The YopX domain-containing protein from Bacteroidota poses a mixed chemical problem. At this site, tryptophans and other nonpolar side chains lie among aspartates and glutamates, so a nanobody (VHH) has to cover greasy surface without burying charges that have no partner.

Target sequence: MCLKDNADQFKKWTKVSLEGECGVIVDIKGLSTIIRWDTPKENDFEDWFSCWGTFIEMGGEIIDKDYKFVFINDNGTLKK

Starting nanobody: EVQLLESGGGEVQPGGSLRLSCAASGSTFSGSTDSWYRQAPGKQREWVSTIFNSGRIYYAESVKGRFTISRDNAKNTLYLQMSSLRAEDTAVYYCARFDFDIDDPDLDGYYWGQGTLVTVKP

Computed backbone of the complex, before any changes:
Amino acid sequence: MCLKDNADQFKKWTKVSLEGECGVIVDIKGLSTIIRWDTPKENDFEDWFSCWGTFIEMGGEIIDKDYKFVFINDNGTLKK
Amino acid sequence: EVQLLESGGGEVQPGGSLRLSCAASGSTFSGSTDSWYRQAPGKQREWVSTIFNSGRIYYAESVKGRFTISRDNAKNTLYLQMSSLRAEDTAVYYCARFDFDIDDPDLDGYYWGQGTLVTVKP
């Protein structure tokens, strides 16, 4: 089910979107990936993907590296 | 070790409803993302719905408005409420749970259940 041929595209600090939310990949541990979504919620790092084929099936996209987040910095920390 | 057991499958008429359950047992772990997948005979396994550890929920376009994923954390059980069933929904349905503590190269990051068959009669 999981297609691993997209792994080179989904690296740490890649900006992504899913269902109208934008976020950034902040950690990759083995098969686990942590996304920080662009929300005002403090310390919300709980989303994960280990299979980027599934992310794309869900409607996920890689977005422009120059996309400007509203609530977070490019490293996933909240803006002050 | 996480173990997943699906139930609730069966035969149903078009337009009918079924509720699938996936009972999870095993280790306690922080954060989980749980999904339903399905596989029709002769086809690749297809994603249906996911509920993330954040509480975010997503559906495949083919099931939006007809299927509802939910989870009861006290019972460690994942559900899929299926309504307005169609012949094309006939498949073996699988639940999957991601466990951050797994470092097994033979897994795609999920524990998988054994599957439960849903047949929508023509």

All structures and binding outcomes described here come from computation, not measurement. Residues are numbered sequentially along each chain, not by an antibody scheme.

In the starting model, binder F52, F98 and F100 gather around target W48, while binder W47, F52 and Y58 meet target M58. Binder R56 and K64 form salt bridges with target E21 and E19, respectively.

The first variant is S54->R in CDR2, where the serine only grazes target D44 and E46. The calculation shows essentially no change, and the starting design remains the running best. The arginine lies against target F45 and E46, hydrogen-bonds to the F45 backbone and pairs with D47. Binder N53 loses its bond to the target D47 backbone, which may cancel the gain.

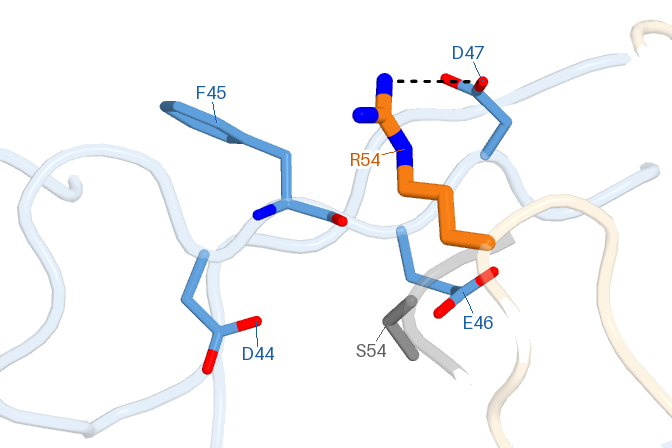
S54->R, with the old side chain in gray, the new one in orange and target D44, F45, E46 and D47 in blue. The close-ups each come from a single predicted structure, whose polar contacts are dashed; the text counts only contacts that most of the models share.

P105->R replaces a CDR3 proline that has no stable contact with the target. This variant outperforms the start in silico and becomes the running best. The arginine finds no lasting partner either, and binder F100 leaves target S32, so the contacts do not explain the gain. Added positive charge may suit an acidic loop facing an acidic target.

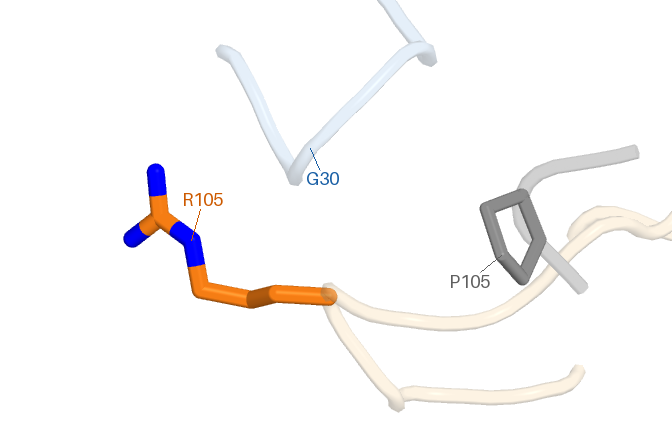
P105->R near target G30, with the old binder overlaid on the new pose.

Y58->F removes the hydroxyl from a CDR2 tyrosine resting on target L18, E19 and M58. The modelled interaction gets much weaker, and the tyrosine stays. No reliable binding pose emerges. The hydroxyl may suit the polar edge near target E19, though no specific hydrogen bond accounts for this.

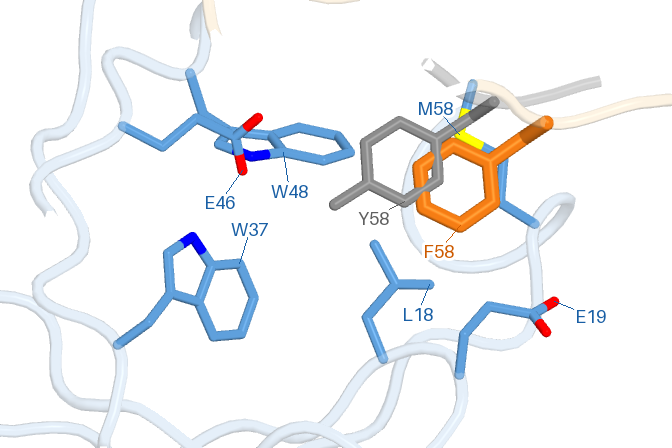
Y58->F among target L18, E19, W37, W48 and M58.

F52->K puts a flexible, charged side chain in place of a CDR2 ring that contacts target E46 and W48. The calculation strongly disfavors it and cannot place the binder with confidence. Nearby acids probably cannot compensate for lost aromatic packing against the tryptophan.

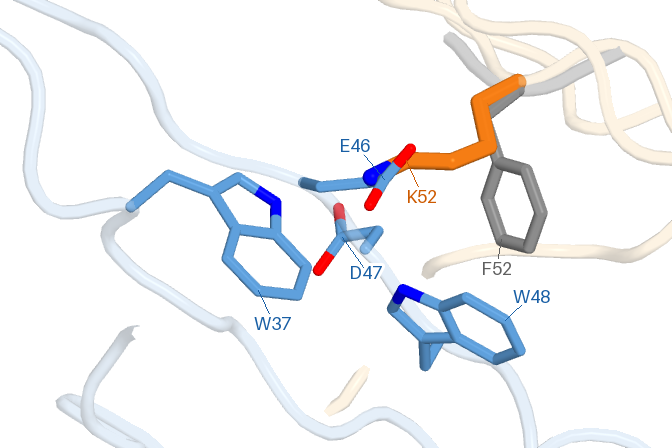
F52->K overlaid on the earlier design's pose, beside target W37, E46, D47 and W48.

N53->L changes a CDR2 asparagine that lightly brushes target E46 and D47. The swap is computed to be unfavorable and is dropped. The leucine only skims target D47, and binder R56 now sits near the like charge of target K41. A nonpolar side chain seems to offer little along this polar stretch.

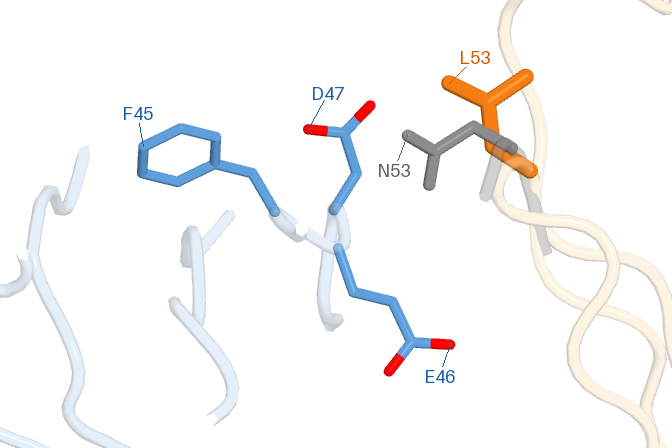
N53->L next to target F45, E46 and D47.

R56->K alters a CDR2 arginine that forms salt bridges with target E21 and D44 and leans on W37 and E46. The modelled interface deteriorates sharply, leaving no dependable pose. Charge alone is apparently insufficient: arginine's flat guanidinium can span carboxylates and lie against a ring in ways that lysine's amine cannot.

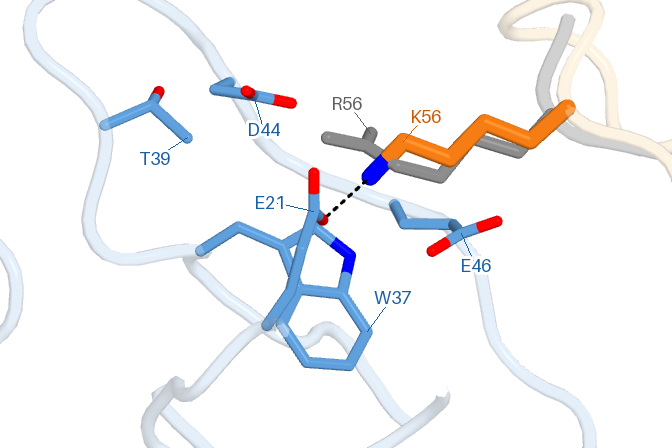
R56->K with target E21, W37, D44 and E46.

The next variant combines R56->I, at that same charge-paired position, with Y110->F in CDR3, where the tyrosine touches target F49. It underperforms the running best by a wide margin in silico, and its placement is uncertain. Removing the arginine's salt bridges is a plausible cause, but the effects of the two swaps cannot be separated.

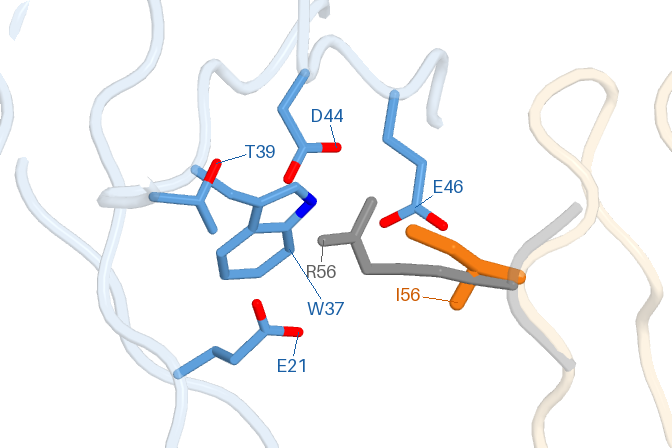
R56->I overlaid on the earlier design's pose, near target E21, W37, D44 and E46.

S54->H replaces a serine that, in the running best, sits against target E46 and hydrogen-bonds to it. The swap is computed to be highly unfavorable, with no trustworthy pose. Since arginine is tolerated here in the starting design, size alone is an unlikely explanation. A rigid ring may be harder to accommodate than a flexible chain.

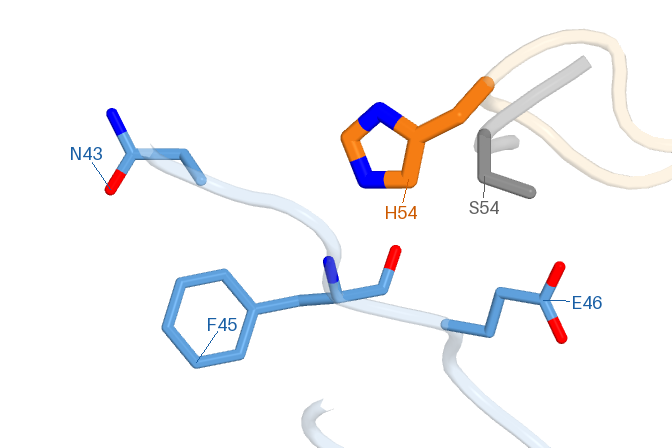
S54->H beside target N43, F45 and E46.

F98->L and F100->Y come together in CDR3, where the old rings contact target F49 and D47, respectively. The modelled interface improves, and both swaps join R105 in the running best. The binder shifts, setting L98 on target W48, F49 and S50, and Y100 on target S32, I34 and W48. Binder T33 gains a hydrogen bond to the target W48 backbone, binder Y37 bonds to target T54, and binder T50 meets target M58, while binder F52 and S54 release target E46. The pair probably seats the binder better around the tryptophan, though neither swap can take the credit alone.

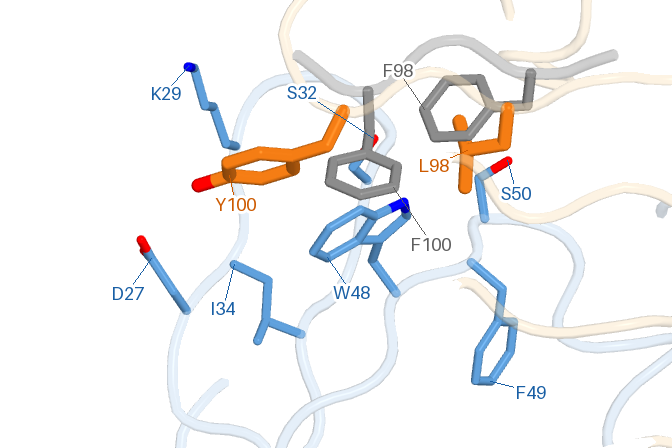
F98->L and F100->Y with target S32, I34, W48, F49 and S50.

N53->Y changes an asparagine that now nestles against target D47 and W48, hydrogen-bonding to D47 and to the backbone of E46 and W48. This variant is heavily disfavored by the calculation, which settles on no convincing pose. A bulky ring probably cannot reproduce the small amide's close bonding.

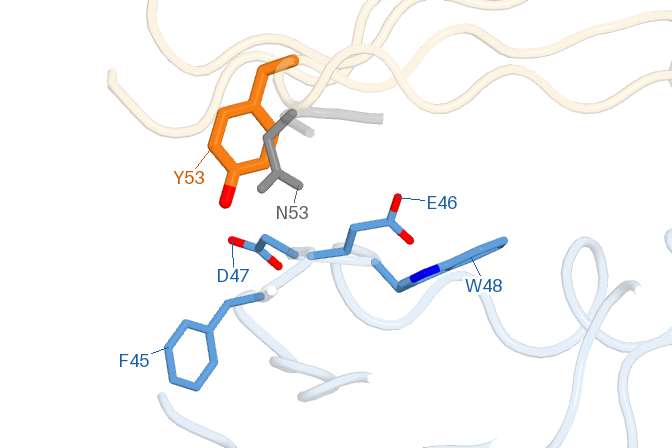
N53->Y near target F45, E46, D47 and W48.

N53->K places a positive charge in that same hydrogen-bond network, beside the target's acids. The modelled interaction becomes far weaker. The lysine holds no persistent contact, and the binder moves, losing the T33 bond to target W48 and the T50 contact with target M58. Local fit appears to matter more than complementary charge.

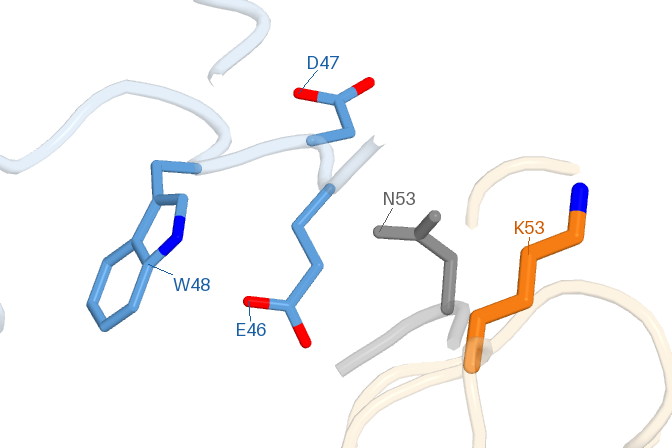
N53->K with target E46, D47 and W48.

N53->D turns the same bonded amide into an acid, alongside L107->N at a CDR3 position with no regular target partner. The pair is computed to be very unfavorable. Neither new residue holds on to the target, and a shifted pose again breaks the contacts of binder T33 and T50. Aspartate's side chain cannot donate hydrogen bonds and may repel target E46 and D47, although L107->N could also contribute.

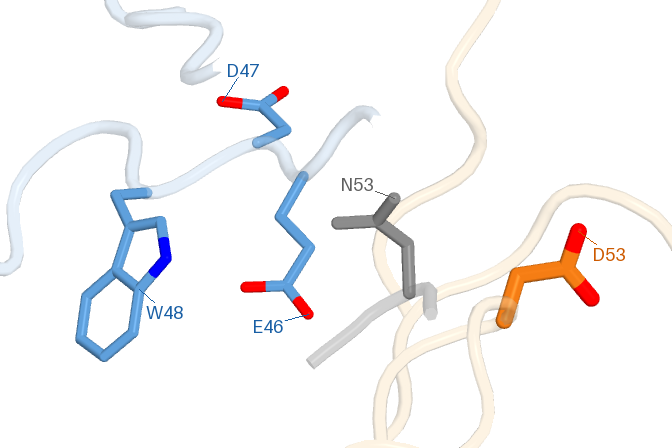
N53->D alongside target E46, D47 and W48.

Another variant pairs L107->N, at that unengaged position, with R56->H. The arginine currently bridges target E21 and D47, rests on W37 and lies near K41. In silico, the variant greatly underperforms the running best. The histidine touches and hydrogen-bonds to target E46 instead, binder N107 stays unengaged, and the binder slips off its T33 and T50 contacts. A shorter, mostly neutral ring probably cannot replace the salt bridges, but its effect is not isolated.

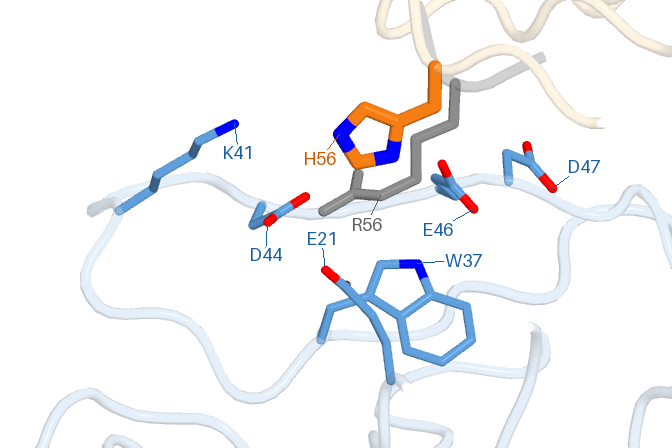
R56->H among target E21, W37, K41, E46 and D47.

T33->Y replaces the CDR1 threonine bonded to the target W48 backbone, and D104->I changes a CDR3 residue with no consistent contact. The modelled interface deteriorates, and neither is kept. Binder Y33 reaches target F49 and binder I104 reaches target L31, but in the altered pose binder Y37 loses target T54 and binder F52 loses target D47 and F49. The new nonpolar contacts seem not to repay what they displace.

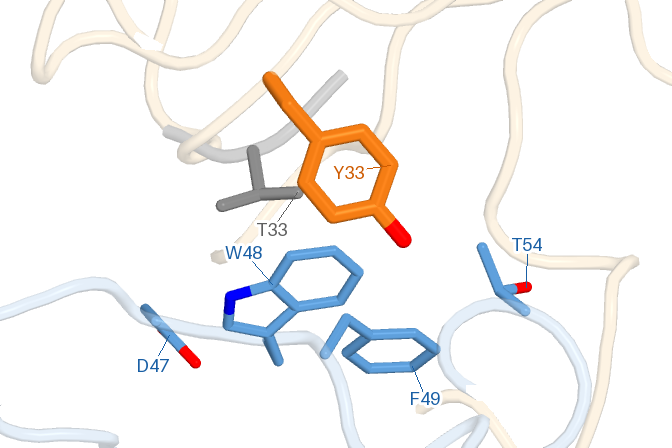
T33->Y with target D47, W48, F49 and T54.

Y110->E puts an acid in CDR3 where the tyrosine makes only glancing contact with target C2, S50 and C51. The calculation favors the swap, and it enters the running best. The glutamate hydrogen-bonds to target S50. As the pose adjusts, binder R105 pairs with target D27, the binder W47 backbone bonds to target E57, and binder S54 meets target F45, while binder N53 gives up its bonds to the target backbone. The benefit may owe as much to this reseating as to the glutamate's own bond.

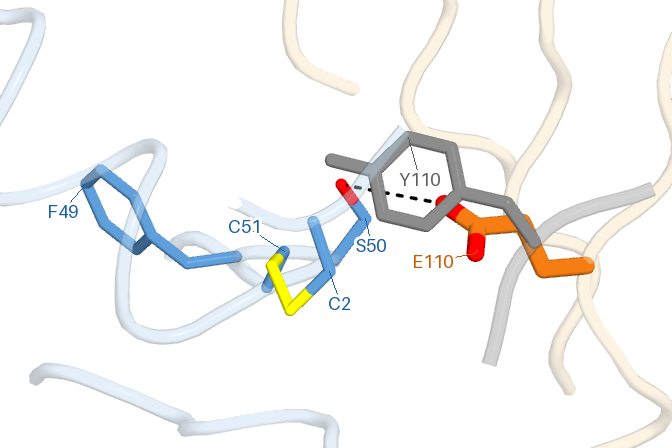
Y110->E near target C2, F49, S50 and C51.

L98->F restores the original ring where leucine fits against target S32, W48 and S50. The modelled interaction weakens greatly, so leucine stays. The phenylalanine scarcely reaches target S32, and binder Y37, S54 and L107 lose their contacts with target T54, F45 and S32, respectively. This lone swap supports a role for leucine itself in this background, probably because the larger ring fits poorly.

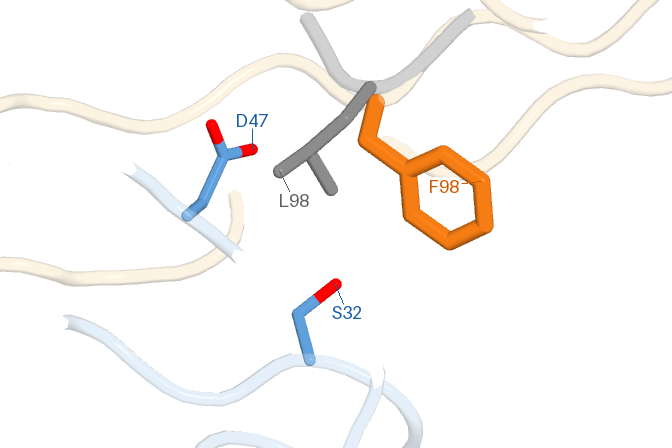
L98->F with target S32 and D47, the old binder overlaid on the new pose.

The overall best design carries F98->L, F100->Y, P105->R and Y110->E. It far outperforms the start in silico, and its interface is predicted with confidence.

Final nanobody: EVQLLESGGGEVQPGGSLRLSCAASGSTFSGSTDSWYRQAPGKQREWVSTIFNSGRIYYAESVKGRFTISRDNAKNTLYLQMSSLRAEDTAVYYCARLDYDIDDRDLDGEYWGQGTLVTVKP

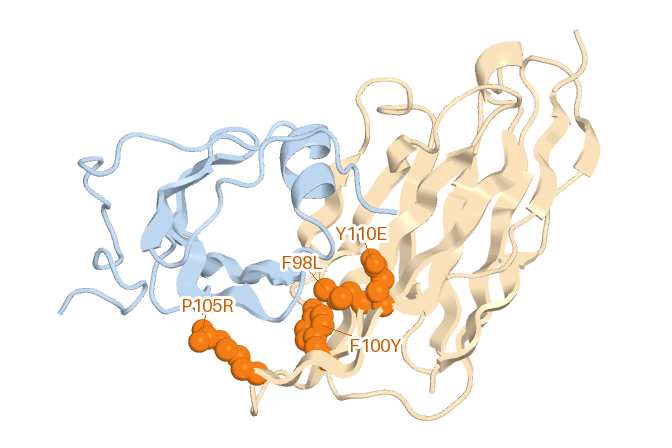
The whole final complex, with the target in pale blue, the binder in pale orange and the side chains that differ from the start as orange spheres.

The predictions favor a binder that surrounds target W48 with well-fitted packing: an aromatic F52, a leucine at 98 rather than phenylalanine, and support from Y100, R105 and L107. Binder W47, T50 and F52 cover target M58, while binder Y58 lies on target L18 and E19 and is preferred with its hydroxyl.

Around this core, they favor arginines facing acids, with binder R56 against target E21 and D47, and binder R105 against target D27 and E46. Small polar residues suit binder positions 33 and 53, and glutamate at 110 supplies a hydrogen bond to target S50. The calculations argue against lysine at binder position 52, histidine at 54, replacing N53 or R56 even with similar residues, and adding nonpolar contacts at the cost of established hydrogen bonds.